The target is a DUF2283 domain-containing protein from Thermoproteota.

Target sequence: MEKGLAERRPKQYYVEDIERLWIEYDRQTDTLYIYFADKNEEPEEALLVGEDIIVGVKGDKLLSITVNEFSRRIGLEKY

Starting nanobody, numbered sequentially along the chain: EVQLVESGGGLVQPGGSLRLSCVGSGRMSSVKAMGWYRQAPGQEPEFLARITYFGKTNYADSVKGRFTISRDLAKSTVYLQMDYLKPEDTAVYYCNAEKLFTDSGAWGQGTQVTVSS

Computed backbone of the complex, before any changes:
């Protein structure tokens, strides 16, 4: 009973340095990878958000966002 | 660190089937896709198939229609179903994990597939 009252607030994640943002697009799978850190990072958790987004985190730090079906989301079916 | 272990290789007759398995362990949260390659002696490695976390697949033309990649996320396992096998499919088959943040991936030790009468 009392256990159900704990942990009611959502966990918050931060981006350490937005200027280190970089992007990788996989045309073959239509998947966009957004990174908020340089190389040599390794997410500790992968969190599914909705059906088409995965967030990679390490502690409270947001490291990556993976977006499925990216071209449809921005309206670029074909040229 | 990501570690991969392949299994399911062996000797099979032409026209036969095999199913390969690849079990991943370690920091699997860093893996964005898993796939299969093969290498015959004296040849460069050949891409066969890959599957992303969301289940999107991509196949080499040489195996499309005969090979099927699938996965079980709960078991951290990817499979390669190989049907209508031919002698030219004889090779060592390697599992690969594509990782976030790097072009370098993790590789398994390989499993031998031999297609012969």

All structures and outcomes here are computed, not measured, so every statement about binding is a prediction from a modelled interface.

## Trial 1: positions 29 and 101

The binder receives alanine in place of Ser29 in CDR1 and leucine in place of Phe101 in CDR3. Ser29 hydrogen-bonds to the target's backbone at Pro43 and Glu44, while Phe101 lies against target residues including Tyr35, Ala37, Pro43 and Leu63.

With these replacements, the binder is predicted to bind better, and both are carried forward. Ala29 gives up the hydrogen bonding but rests on the target's Glu44 and Glu45. Leu101 keeps much of the old contact and reaches the target's Trp22, and the binder's Asp103 gains a salt bridge to target Lys39. Leucine may fit this largely hydrophobic patch more easily than a rigid ring, though either replacement could account for the gain.

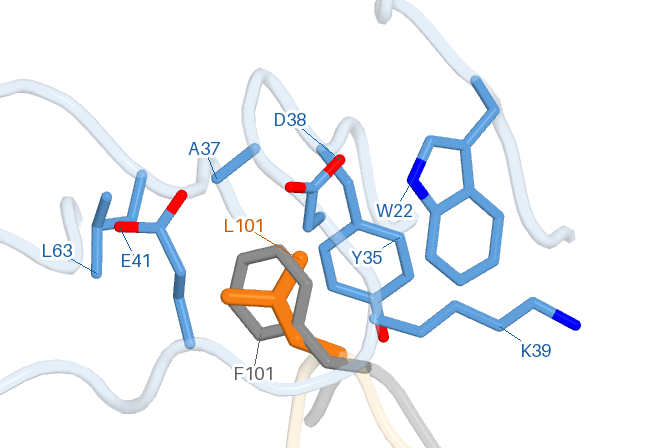
Leucine in place of Phe101 near target Trp22, Tyr35, Ala37 and Leu63, with the old side chain gray, the new one orange and the target's residues blue. Only one of the repeated predictions is pictured each time, with dashes for its possible hydrogen bonds; the description keeps to bonds found in a majority of the models.

## Trial 2: positions 30 and 58

Glycine goes in place of Ser30, which only grazes the target's Glu42 and Pro43, and leucine in place of Asn58, a CDR2 residue hydrogen-bonded to target Gln28.

This variant looks, in the prediction, like a worse binder than the best design so far. Leu58 touches Gln28 without the hydrogen bond, Gly30 just brushes Pro43, and the binder's Leu100 leaves Pro43. Glycine may loosen CDR1, or leucine may sit awkwardly beside Gln28.

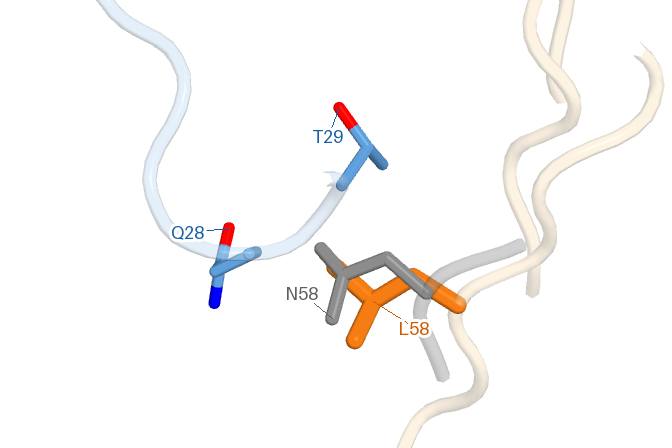
Leucine in place of Asn58, with target Gln28 and Thr29.

## Trial 3: positions 32 and 54

The binder takes arginine in place of Lys32 and leucine in place of Phe54. Lys32 pairs with the target's Glu24 and leans on Tyr33; Phe54 covers the target's Leu48, Asp52, Ile53, Ile54 and Asn68.

The model estimates that binding falls sharply. It finds no reliable placement for the binder, so no new contacts can explain the result. Preserving charge and hydrophobicity is apparently not enough when both side chains change shape.

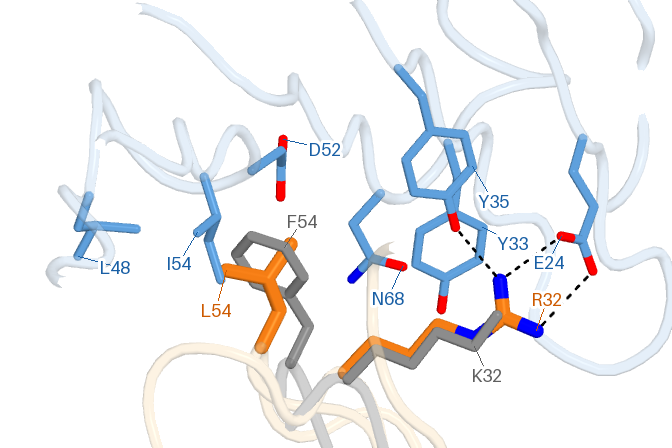
Leucine in place of Phe54 and arginine in place of Lys32, with target Glu24, Tyr33, Leu48 and Ile54.

## Trial 4: positions 52 and 54

Asparagine goes in place of Thr52, which touches the target's Thr29, and isoleucine in place of Phe54, on the patch around target Ile54.

With this pair, the binder is expected to bind far worse. Its position on the target becomes uncertain. Two changes so close together may disturb CDR2, but neither can be singled out.

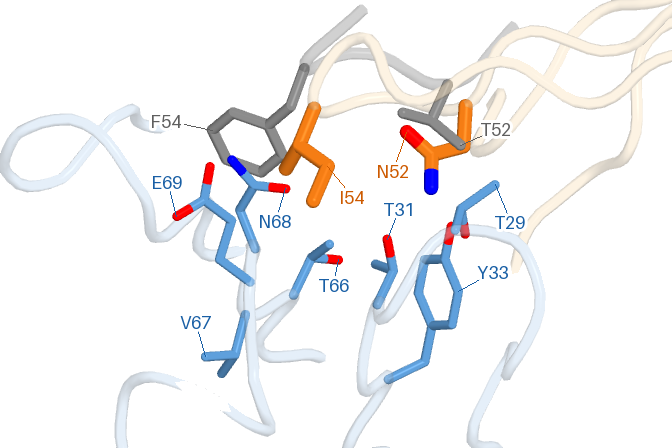
Isoleucine in place of Phe54 and asparagine in place of Thr52, laid onto the earlier design's pose near target Thr29, Thr31 and Asn68.

## Trial 5: positions 54 and 58

Isoleucine in place of Phe54 now comes with alanine in place of Asn58. The old residues contact the target's Ile54 patch and Gln28, respectively.

The modelled variant looks like neither a better nor a worse binder, and the best design so far stands. The isoleucine retains only the target's Ile54 and Asn68. Ala58 still touches Gln28, which now hydrogen-bonds to the binder's Arg50. A ring at position 54 is thus dispensable in this setting, although the change at 58 may offset some loss.

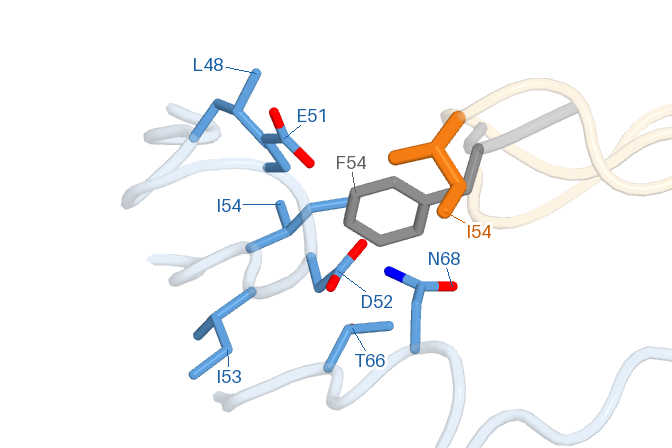
Isoleucine in place of Phe54, with target Leu48, Asp52, Ile54 and Asn68.

## Trial 6: positions 100 and 101

CDR3 receives phenylalanine in place of Leu100 and isoleucine in place of Leu101. The first leucine meets the target's Tyr33, Tyr35 and Pro43; the second lies among target residues including Trp22, Tyr35 and Leu63.

The model estimates a large loss of binding and cannot settle on a bound arrangement. Both new residues are hydrophobic, so added bulk or altered branching is a plausible cause.

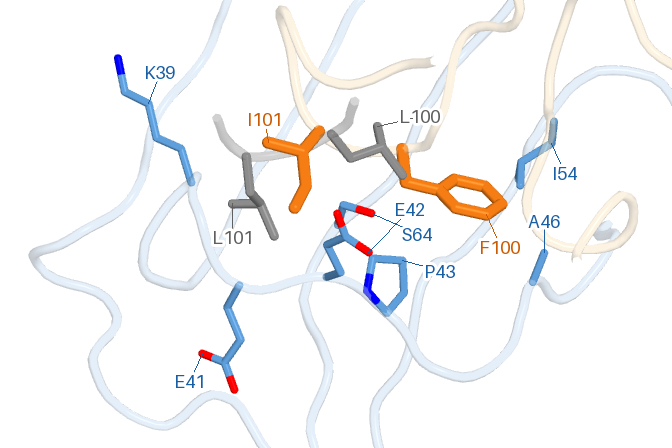
Isoleucine in place of Leu101 and phenylalanine in place of Leu100, with target Lys39, Glu41, Pro43 and Ser64.

## Trial 7: positions 27 and 50

Serine goes in place of Arg27 and threonine in place of Arg50. These arginines form salt bridges with the target's Glu42 and Asp26, respectively.

So altered, the binder is predicted to bind worse, and the pair is dropped. Ser27 manages a hydrogen bond to Glu42, but Thr50 makes no lasting contact. Removing positive charge opposite an acidic surface probably accounts for the decline.

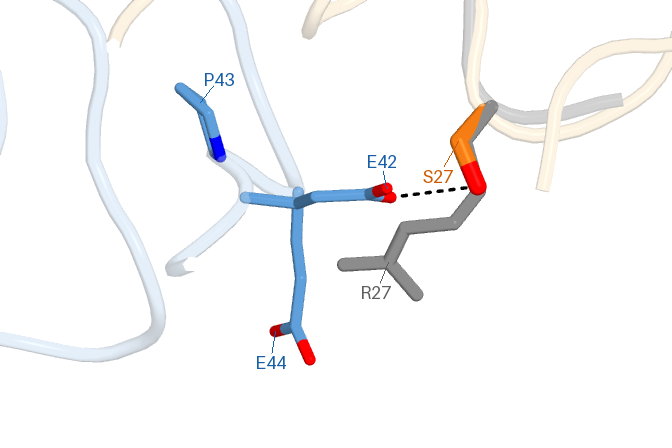
Serine in place of Arg27, with target Glu42, Pro43 and Glu44.

## Trial 8: positions 32 and 101

Arginine in place of Lys32 is combined with isoleucine in place of Leu101. The lysine contacts the target's Glu24 and Tyr33, and the leucine occupies the patch around target Trp22.

The computed variant looks like a worse binder than the best design so far. Arg32 preserves the lysine's contacts, whereas Ile101 touches only the target's Tyr35 and Lys39, losing Trp22, Ala37, Pro43 and Leu63. Isoleucine branches closer to the backbone and may not reach as far, making it the likelier cause.

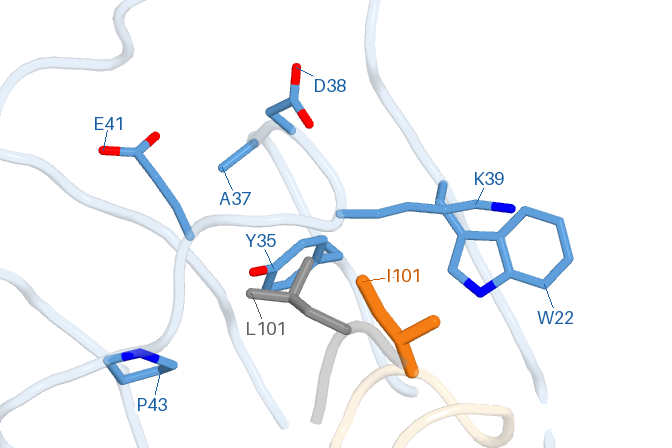
Isoleucine in place of Leu101, with target Trp22, Tyr35, Ala37 and Lys39.

## Trial 9: positions 54 and 56

The binder takes tyrosine in place of Phe54, on the target's Ile54 patch, and serine in place of Lys56, which touches target Thr29 and pairs with Glu69.

The model estimates that binding weakens. Tyr54 trades the target's Leu48 for Glu51 and hydrogen-bonds to the backbone of Ile53. Ser56 keeps Thr29 but loses Glu69, and the binder's Asn58 loses its hydrogen bond. The missing salt bridge may outweigh what the tyrosine adds.

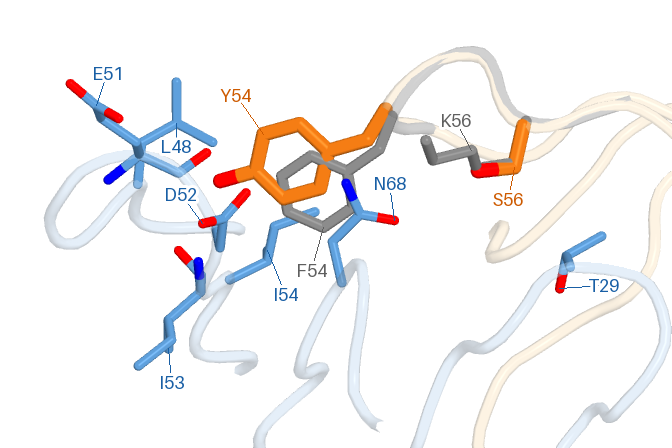
Tyrosine in place of Phe54 and serine in place of Lys56, with target Thr29, Glu51, Ile53 and Ile54.

## Trial 10: positions 54 and 103

Tyrosine in place of Phe54, again at the target's Ile54 patch, is joined by threonine in place of Asp103, the partner of target Lys39.

With both present, the binder is expected to bind far worse, and no dependable pose emerges. Tyrosine allows a pose in trial 9, so suspicion falls on the lost charge at 103, or on the combination.

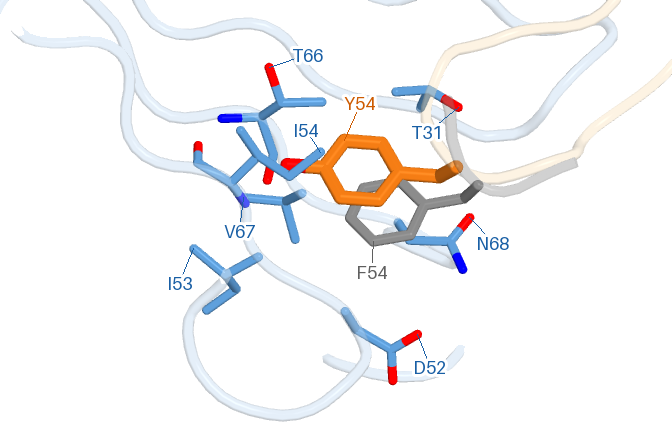
Tyrosine in place of Phe54, laid onto the earlier design's pose near target Asp52, Ile53, Ile54 and Asn68.

## Trial 11: positions 53 and 100

Phenylalanine goes in place of Tyr53, which rests on the target's Ile54, and isoleucine in place of Leu100, which meets target Tyr33, Tyr35 and Pro43.

In the prediction, this variant looks like a worse binder than the best design so far. Phe53 keeps its contact, but Ile100 no longer reaches Tyr33. Leucine's shape may suit the target's pair of tyrosines better, though the hydroxyl lost at 53 could also matter.

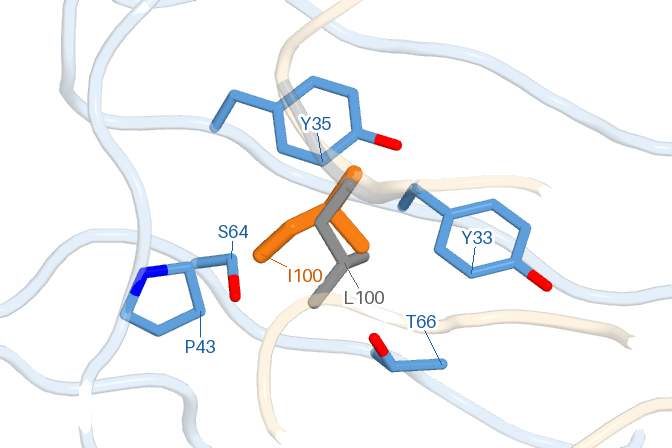
Isoleucine in place of Leu100, with target Tyr33, Tyr35 and Pro43.

## Trial 12: positions 32 and 56

The binder receives leucine in place of Lys32 and histidine in place of Lys56. The lysines pair with the target's Glu24 and Glu69, respectively.

The model estimates much weaker binding and cannot place the binder with confidence. Leucine is uncharged and histidine mostly so at neutral pH, which probably leaves both glutamates without their partners.

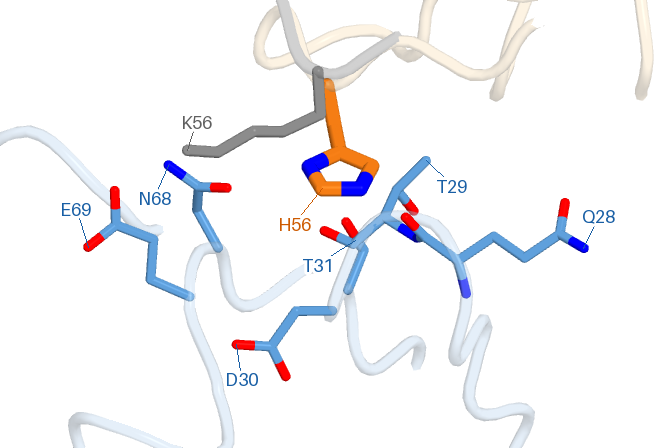
Histidine in place of Lys56, laid onto the earlier design's pose near target Thr29, Asp30 and Glu69.

## Trial 13: positions 58 and 102

Valine goes in place of Asn58, which hydrogen-bonds to the target's Gln28, and serine in place of Thr102, which only skims target Lys39 and Asn40.

With these replacements, the binder is predicted to bind better, and it becomes the best design so far. Val58 lies against Gln28 without a hydrogen bond, Ser102 brushes Asn40, and the binder's Asp103 adds close contact with Lys39. Valine may steady its own strand, or the smaller serine may let CDR3 settle; the contacts do not decide the matter.

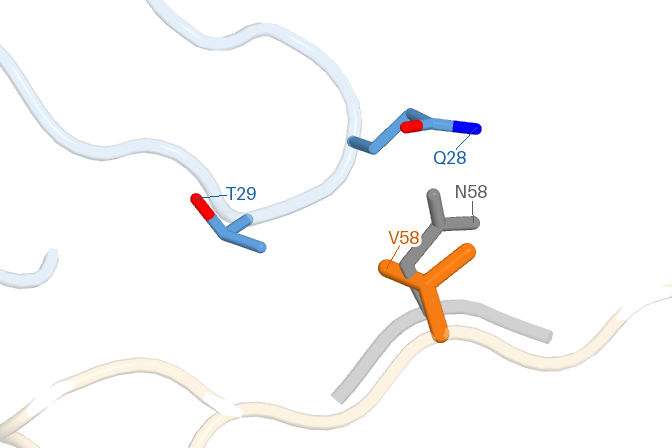
Valine in place of Asn58, with target Gln28 and Thr29.

## Trial 14: positions 32 and 50

The binder takes methionine in place of Lys32 and serine in place of Arg50, the partners of the target's Glu24 and Asp26.

The modelled variant looks like a far worse binder than the best design so far, with no trustworthy pose. Methionine resembles lysine in length but lacks its charge, and serine is short and neutral. The likely cost is the loss of charge pairing along this acidic target strand.

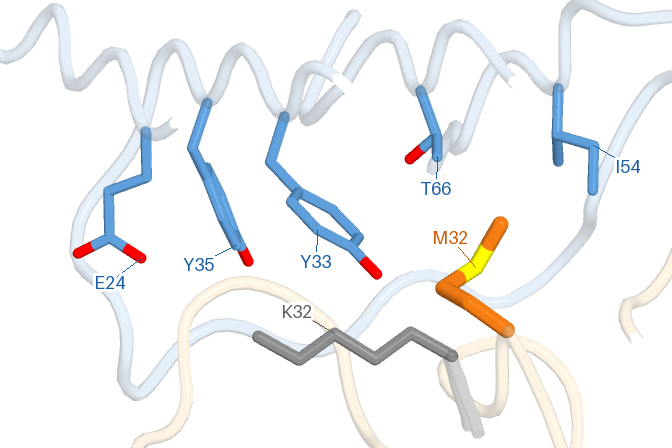
Methionine in place of Lys32, with target Glu24, Tyr33 and Tyr35.

## Trial 15: positions 50 and 54

Threonine goes in place of Arg50, which pairs with the target's Asp26, and methionine in place of Phe54, which now covers target Asp52, Ile53, Ile54 and Asn68.

The model estimates a steep drop in binding. Thr50 again holds no stable contact. Met54 reaches the target's Leu48 but leaves Asp52 and Ile53, and the binder's Lys56 packs less closely with target Glu69. The lost salt bridge at 50 probably contributes, perhaps compounded by methionine's flexibility.

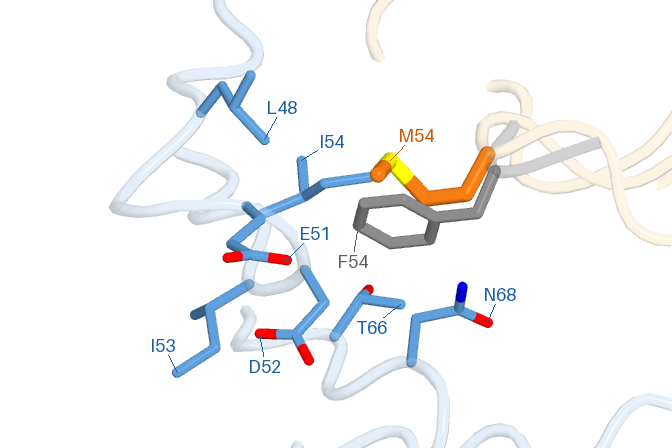
Methionine in place of Phe54, with target Leu48, Asp52, Ile54 and Asn68.

## Trial 16: positions 29 and 100

The binder receives phenylalanine in place of Ala29, beside the target's Glu44 and Glu45, and glutamine in place of Leu100, against target Tyr33 and Tyr35.

With this pair, the binder is expected to bind far worse. Phe29 finds no new partners for its bulk. Gln100 hydrogen-bonds to the target's Ser64 but abandons both tyrosines, probably a poor exchange for hydrophobic packing.

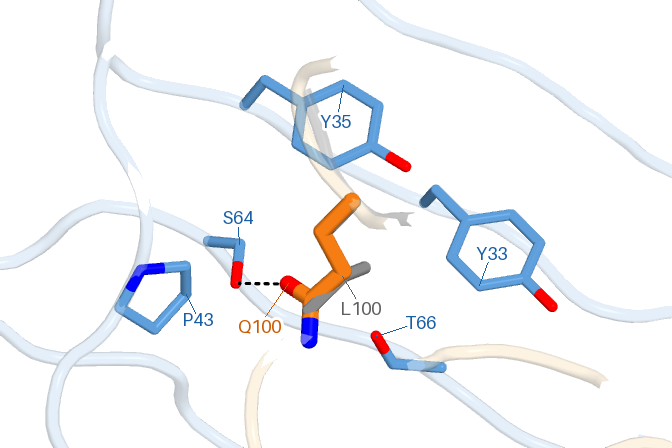
Glutamine in place of Leu100, with target Tyr33, Tyr35 and Ser64.

## Trial 17: positions 53 and 58

Tryptophan goes in place of Tyr53, which touches the target's Ile54, and leucine in place of Val58, which touches target Gln28.

The computed variant looks like a far worse binder than the best design so far. Trp53 keeps Ile54 and adds the target's Leu48, while Leu58 stays on Gln28. These contacts do not explain the loss, although two larger side chains may strain CDR2.

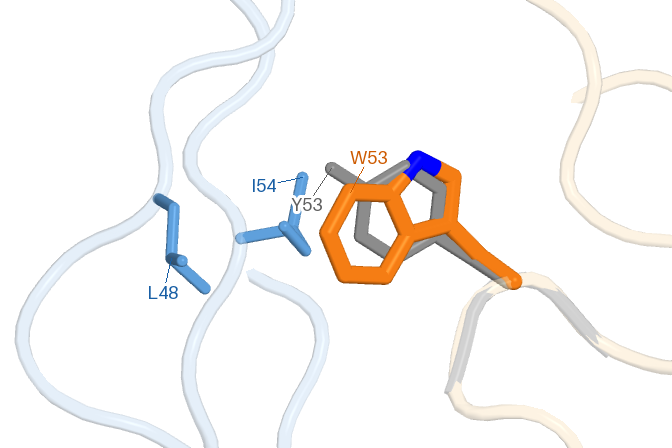
Tryptophan in place of Tyr53, with target Leu48 and Ile54.

## The final design

The best design overall comes from trial 13 and differs from the start by Ala29, Val58, Leu101 and Ser102. It is predicted to bind far better than the starting nanobody, with moderate confidence in the modelled interface.

Final sequence: EVQLVESGGGLVQPGGSLRLSCVGSGRMASVKAMGWYRQAPGQEPEFLARITYFGKTVYADSVKGRFTISRDLAKSTVYLQMDYLKPEDTAVYYCNAEKLLSDSGAWGQGTQVTVSS

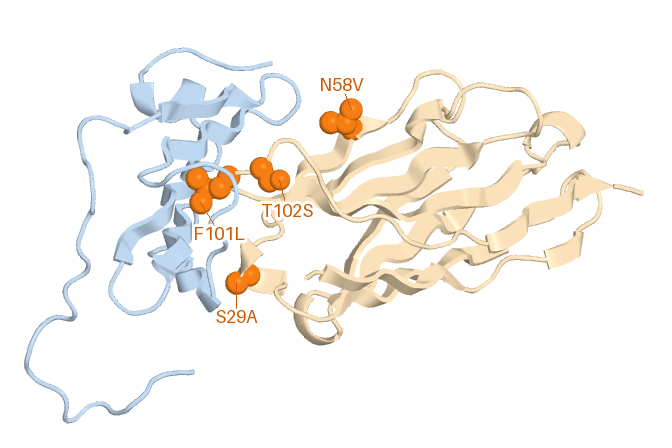
The whole final complex, with the target pale blue, the binder pale orange and the side chains that differ from the start as orange spheres.

## What this target wants

Because replacements come in pairs, preferences at single positions are inferences. The predictions favor positive charges facing the target's acidic residues: binder Lys32 opposite Glu24, Arg50 opposite Asp26, Lys56 opposite Glu69, and Arg27 and Lys99 opposite Glu42. The binder's Asp103 supplies the reverse pairing with target Lys39. Every variant that removes one of these charges fares worse, though Lys99 is untested.

They also favor leucine at binder positions 100 and 101, the first against the target's Tyr33 and Tyr35, the second against Trp22, Tyr35, Ala37 and Leu63. In CDR2, the binder's Tyr53 and Phe54 cover the patch around target Ile54, with isoleucine tolerated at 54 when alanine is at 58. Compact residues appear to suit the binder's periphery: alanine at 29, valine at 58 and serine at 102.

The changes to avoid, on these predictions, are neutralizing the salt bridges, putting isoleucine at 100 or 101, making 100 polar, and introducing bulky residues at 29, 53 or 100, or leucine at 58. A new hydrogen bond is no assurance of better predicted binding when a charge pair or hydrophobic contact is lost along the way.